User: The target is dUTP diphosphatase from Bacteroidota: MCITIKIFNTSPNPLPNYGTKGSSGMDLRAYLKNNITIHSMERKIIKTGLFIEIPKGYEGQIRPRSGLALTHGVTVLNDPGTIDSDYRGEIKILLLNLSNHPFIIENGNRIAQIIFYKYEKIEWDPTN

The starting minibinder is: SSYSWEYDEELEQWYYKYVDGEDELVARRKDGKVVDAEYKSDEDSPDYSKETQLKIAEFQIAGR

Co-folded model of the target and the binder:
């Protein structure tokens, strides 16, 4: 049984989905007014138009797409970009271009992926 | 990111303010409902309709 996550999509783009039965992540799409260029060695924050409410005990992780990394040298600078269960802002993607060529992003382009994980919270038991 | 509630003495109403980098949301609540909201962002971001700005505020506040 899978968990459910409330999502509000302010963009014209489709909701993320699992691409295949074996997919662990869902692609995230850029929500842009105009095309953006990320130049060589430049980093930019790209918005998705998505707002989610992750239940306590879970986190979202924003990770690079392998195709962009291989073909364009584009990664997520803060990989994995953690989304905490109490985050209510817009999901944003911090991209970095490590190639020698500009990379152009258009609205709706799939620029990262998101994966959801259950994690353990701990309490320290100090020792002497 | 951060958020806060502030009381406006002149309007006798509460305001919700949220800041995350260049994103800023200011919303006013009356009788448990968001009655106005303004969502500002950078110039590369799409412009949101007033209806959408209200919905963003409602989503954020309800999740708090």
């Amino acid at each position: 049984m899978c968990i459910t996550i409330k999502i509000f999509n302010t963009s014209p783009n489709p909701l993320p989905n699992y691409g295949t039965k074996g997919s662990s992540g869902m692609d995230l799409r850029a929500y842009l007014k105009n095309n953006i260029t990320i130049h060589s060695m430049e980093r930019k924050i790209i918005k998705t138009g998505l707002f989610i409410e992750i239940p306590k005990g879970y986190e979202g992780q924003i990770r690079p797409r392998s195709g962009l990394a291989l073909t364009h040298g584009v990664t997520v600078l803060n990989d994995p970009g953690t989304i905490d269960s109490d985050y209510r802002g817009e999901i944003k993607i911090l991209l970095l271009n490590l190639s020698n060529h500009p990379f152009i992003i258009e609205n709706g382009n799939r620029i990262a992926q998101i994966i959801f994980y259950k994690y353990e919270k701990i309490e320290w038991d100090p020792t002497n | 990111s951060s958020y806060s509630w502030e009381y406006d003495e002149e309007l006798e109403q509460w305001y919700y303010k949220y800041v995350d980098g260049e994103d800023e949301l200011v919303a006013r609540r009356k009788d448990g409902k968001v009655v106005d909201a303004e969502y500002k962002s950078d110039e590369d971001s799409p412009d949101y309709s007033k209806e959408t700005q209200l919905k963003i505020a409602e989503f954020q506040i309800a999740g708090r």

Expert: Every structure and outcome here comes from computational prediction, not from an assay.

User: Categorise I56V+F59L. Binder Ile56 rests on target Phe8, Thr10 and Phe51, and binder Phe59 on target Lys6, Phe8, Phe51 and Ile52.

Expert: Predicted to be affinity-reducing, so the start remains the running best. No reliable binding pose emerges. Both helix residues shrink, which may leave the target's aromatic patch poorly covered.

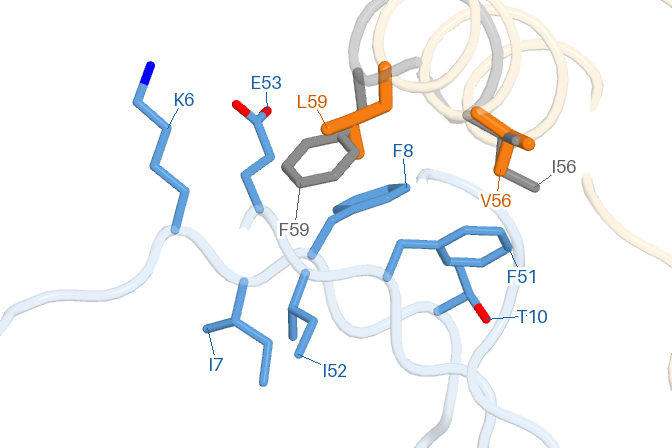
I56V+F59L beside target Phe8 and Phe51, with old side chains gray, new ones orange and target residues blue. These views use one predicted model apiece and draw its polar contacts as dashes; the text goes by what most predictions agree on, which may be fewer bonds.

User: Rate D20N+D23I+F59E+R64K. Besides Phe59, this changes binder Asp20, paired with target Lys92; Asp23, paired with target Lys47 and Lys92; and Arg64, touching target Asp86 and Arg88.

Expert: It hurts badly in the prediction and is dropped. Its placement is uncertain, but removing salt bridges and putting charge against aromatic rings could both cost.

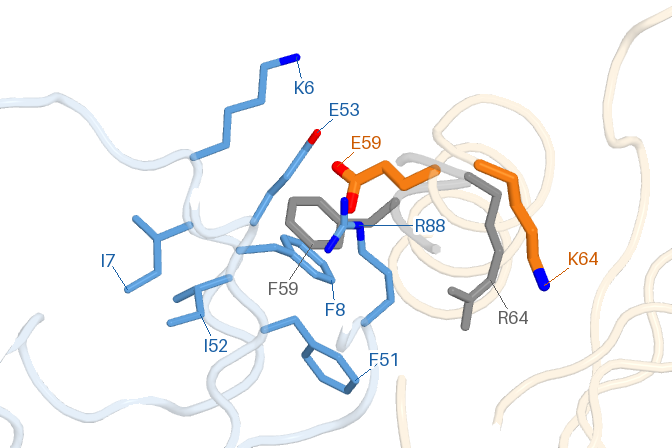
F59E+R64K, overlaid on the earlier pose, near target Phe8, Phe51 and Arg88.

User: Give a verdict on D20N+E43D+S45T+F59H. In the binder's loop, Glu43's backbone hydrogen-bonds to target Lys33, and Ser45 to target Lys47.

Expert: Looser, as modelled, and not kept. There is no dependable pose; the neutralised Asp20 and the more polar ring at 59 are plausible causes.

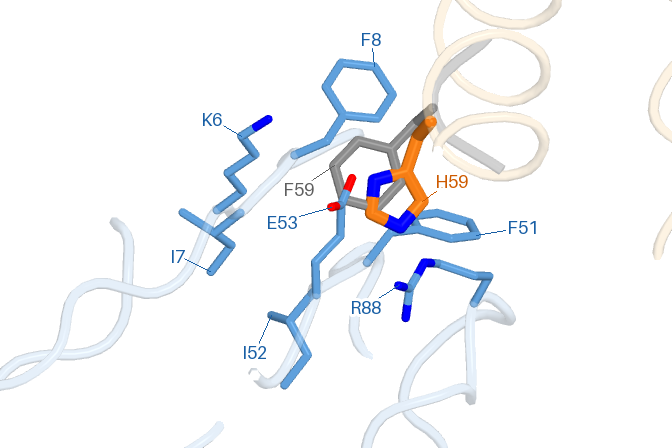
F59H near target Lys6, Phe8 and Phe51.

User: Categorise D23E+K55L+I56M. Binder Asp23 bridges two target lysines, while Lys55 and Ile56 both lean on target Phe8.

Expert: Strongly affinity-reducing by prediction, so the start stands. The candidate cannot be placed confidently. Position 23 stays acidic and 56 hydrophobic, so shape may matter, or Lys55 may be missed.

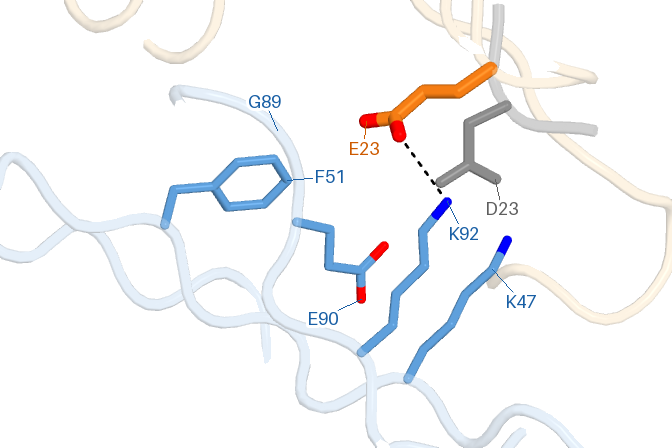
D23E near target Lys47, Glu90 and Lys92.

User: Rate K17R+D44N. Binder Lys17 has no stable target contact; Asp44 touches target Ile36 and bonds backbone to backbone with target Lys33.

Expert: It helps predicted binding and becomes the running best. Asn44 keeps the same contacts and Arg17 gains none, so the contacts leave the improvement unexplained.

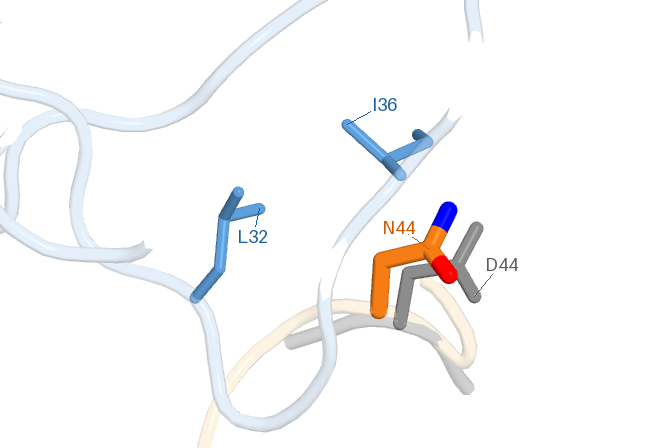
D44N beside target Leu32 and Ile36.

User: Tighter, looser or the same with Y18F+Q60M? Binder Tyr18, on a strand, lies against target Gly89; Gln60, on the helix, touches target Arg88 and hydrogen-bonds to its backbone.

Expert: Tighter, as computed, and both carry forward. Phe18 keeps its contact, and Met60 meets target Phe51 as well as Arg88. Added hydrophobic packing may outweigh the hydrogen bonds that binder positions 60 and 63 lose.

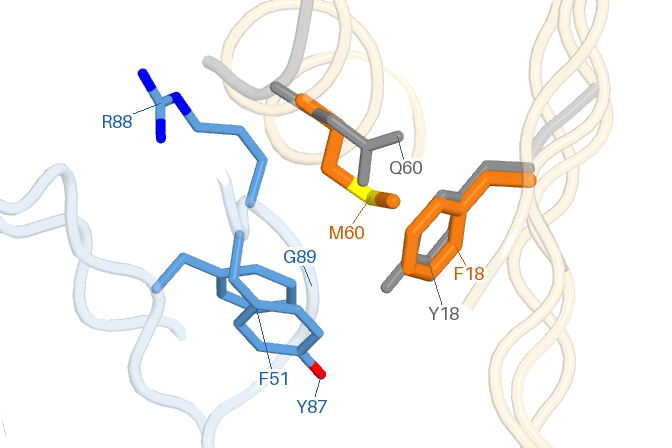
Y18F+Q60M near target Phe51, Arg88 and Gly89.

User: Categorise Y39H+R64Q. Binder Tyr39, on a strand, touches target Phe51 and hydrogen-bonds to target Glu90; terminal Arg64 bonds to target Asp86's backbone.

Expert: Affinity-reducing in the prediction, and set aside. His39 loses steady contact and Gln64 only grazes target Arg88. Histidine is perhaps too short to do either of tyrosine's jobs.

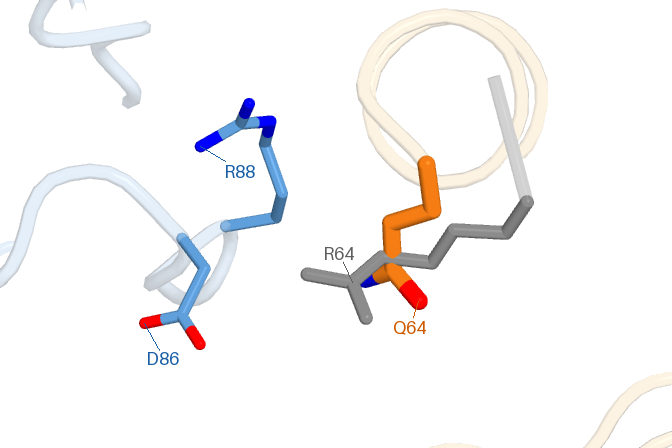
R64Q near target Asp86 and Arg88.

User: Rate R29Q+D36S+S41T. Of these binder residues, only Ser41 steadily engages the target, hydrogen-bonding to its Lys47.

Expert: It helps, as modelled, giving a new running best. Thr41 merely brushes target Lys47 and Glu90, the other two still make no lasting contact, and binder Gly63 regains its backbone bond to target Arg88. No single mutation clearly accounts for the gain.

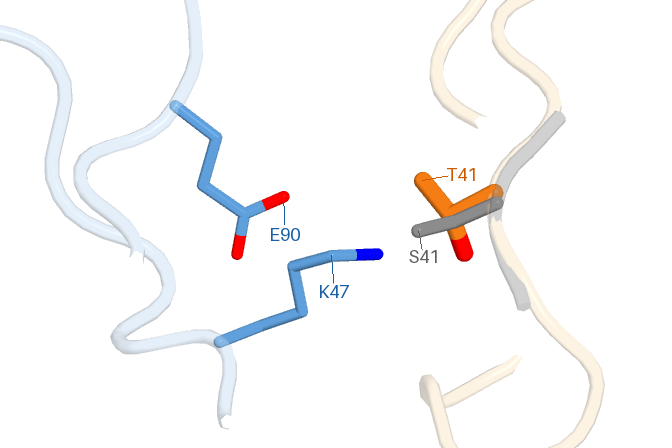
S41T near target Lys47 and Glu90.

User: Give a verdict on Q13S+R64L. Binder Gln13 lies off the interface, and Arg64 now only skims target Asp86 and Arg88.

Expert: Much looser by prediction, so it is discarded. Neither new residue holds the target, though binder Asp20 gains packing against target Tyr87. Leucine may suit that charged loop poorly, but such faint contacts hardly explain so large a drop.

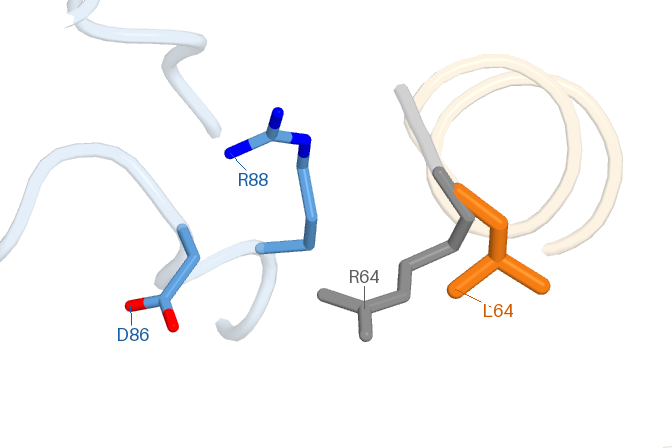
R64L near target Asp86 and Arg88.

User: Categorise W5F+L11K+Q13S+Y48R. Only binder Tyr48, in a loop, has steady contacts, touching target Tyr31 and Thr10 and hydrogen-bonding to the latter.

Expert: Predicted to be affinity-enhancing; all four join the running best. Arg48 keeps the hydrogen bond and the contact with target Tyr31, and adds a salt bridge to target Glu90. That pairing is a likely contributor, though it is not tested alone.

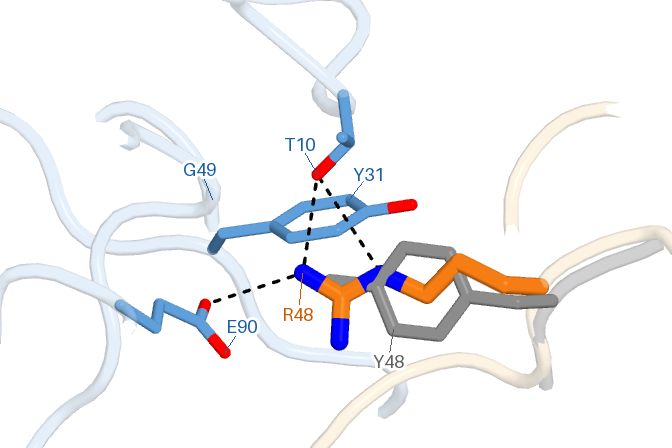
Y48R among target Thr10, Tyr31 and Glu90.

User: Rate D23I+G63R. Binder Asp23 pairs with target Lys47 and Lys92, and Gly63's backbone bonds to target Arg88.

Expert: It hurts predicted binding severely and is rejected. Arg63 forms a salt bridge with target Glu53, and binder Glu24 picks up target Lys92, but Ile23 disengages and binder Asp20 releases target Tyr87. The new pairs apparently cannot replace the original network.

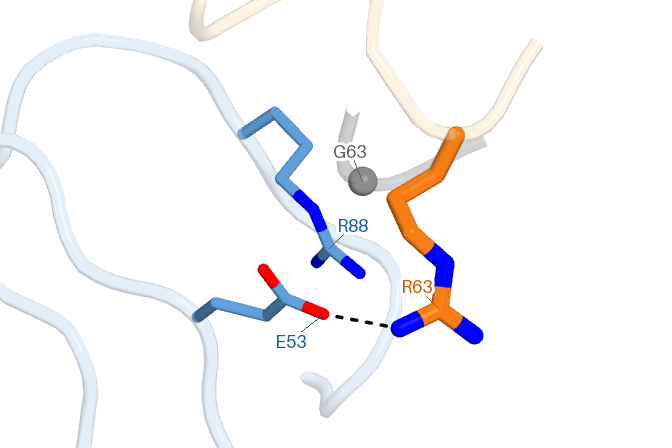
G63R near target Glu53 and Arg88.

User: Tighter, looser or the same with T52W+I56Y? Both binder helix residues touch target Thr10, and Ile56 also covers target Phe8 and Phe51.

Expert: Far looser, as computed, so neither stays. Trp52 reaches all three target residues and Tyr56 keeps both rings, yet binder Phe18 loses target Gly89 and binder Met60 loses target Phe51. The extra bulk probably disturbs how the binder sits.

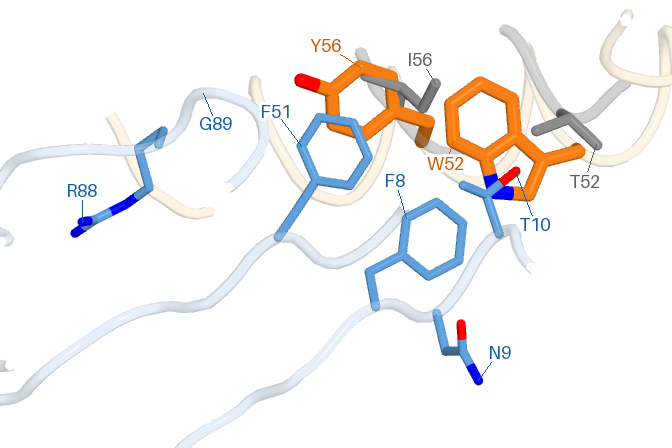
T52W+I56Y against target Phe8, Thr10 and Phe51.

User: Categorise S45T+R48Y. Binder Ser45 lightly contacts target Lys33 and Lys47; Arg48 engages target Thr10, Tyr31 and Glu90.

Expert: Affinity-reducing, as modelled; the running best holds. Both new residues touch target Tyr31, but the salt bridge to target Glu90 disappears. This supports a role for arginine's charge, although S45T could share the blame.

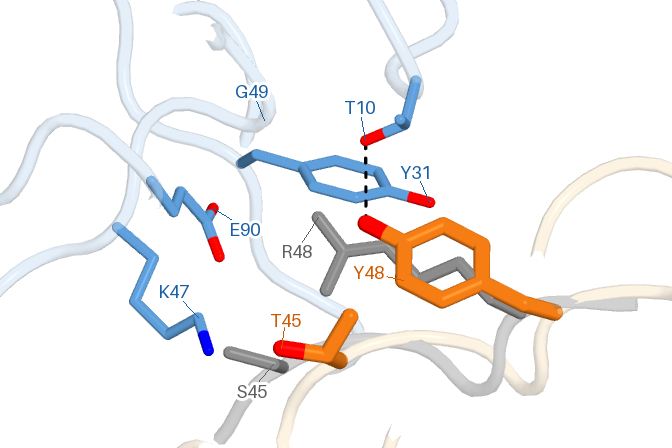
S45T+R48Y near target Thr10, Tyr31 and Glu90.

User: Rate E43D+F59L. Binder Glu43 bonds through its backbone to target Lys33, and Phe59 nestles among target Lys6, Phe8, Phe51 and Ile52.

Expert: It hurts in the prediction and is not retained. Asp43 preserves the bond, whereas Leu59 touches only target Phe51 and Arg88. Leucine seems unable to span the patch as a flat ring does.

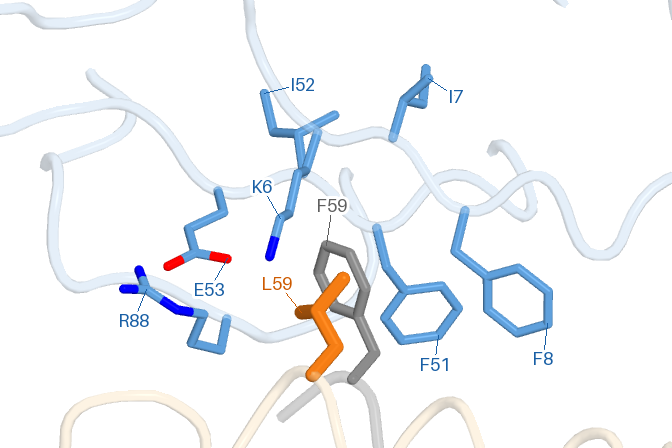
F59L near target Lys6, Phe8, Phe51 and Ile52.

User: Give a verdict on F18M+E43D+P46S+I56A. Alongside Glu43 and Ile56, this changes binder Phe18, against target Tyr87 and Gly89, and Pro46, against target Tyr31, Leu32 and Lys33.

Expert: Expected to be much looser, and dropped. No trustworthy pose remains. Nonpolar surface shrinks at several sites, and losing proline may also slacken the loop.

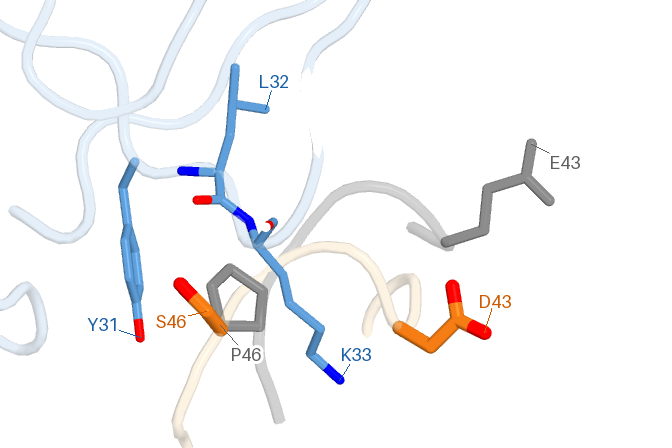
E43D+P46S beside target Tyr31, Leu32 and Lys33.

User: Categorise Y39H+K55L+F59M+R64M. Binder Tyr39, Lys55 and Phe59 together cover target Phe8 and Phe51, while Arg64 meets target Asp86 and Arg88.

Expert: Strongly affinity-reducing by prediction, leaving the running best unchanged. The pose is too uncertain to read, though replacing two aromatic partners of target Phe51 plausibly weakens packing.

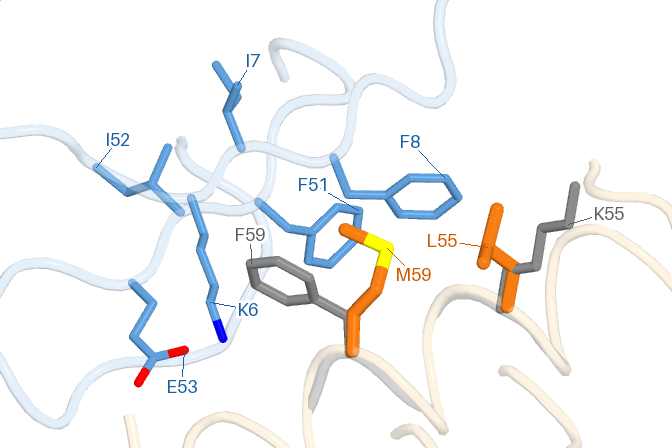
K55L+F59M, overlaid on the earlier pose, near target Phe8 and Phe51.

User: Which candidate is best overall, and what does this target want?

Expert: The best combines K17R+D44N, Y18F+Q60M, R29Q+D36S+S41T and W5F+L11K+Q13S+Y48R. It has a confidently modelled interface and is predicted to bind far better than the start: SSYSFEYDEEKESWYYRFVDGEDELVARQKDGKVVSAEYKTDENSPDRSKETQLKIAEFMIAGR

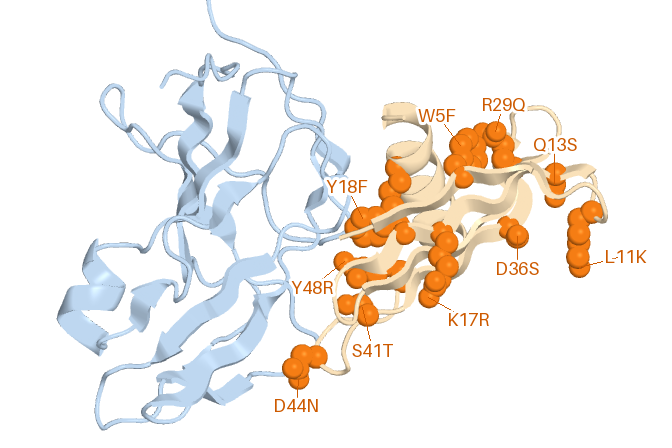
The final complex, with the target pale blue, the binder pale orange and side chains changed from the start as orange spheres.

The predictions favor a closely fitted hydrophobic face over the target's Phe8 and Phe51 patch: on the binder, branched Ile56, aromatic Phe59 and Tyr39, and flexible Met60. Binder Phe18 and Pro46 extend the packing to the target loops around Gly89 and Tyr31.

They also favor complementary charges around that face: binder Asp20 and Asp23 for the target's Lys92 and Lys47, and binder Arg48 for target Glu90. Binder Arg64 reaches target Asp86's backbone, and every candidate replacing it fares worse.

The predictions disfavor neutralising those aspartates, replacing Phe59 or Tyr39, shrinking Ile56, or crowding positions 52 and 56 with large rings. Since every candidate combines mutations, each preference is an inference, but new contacts seem worth little when they cost the established fit.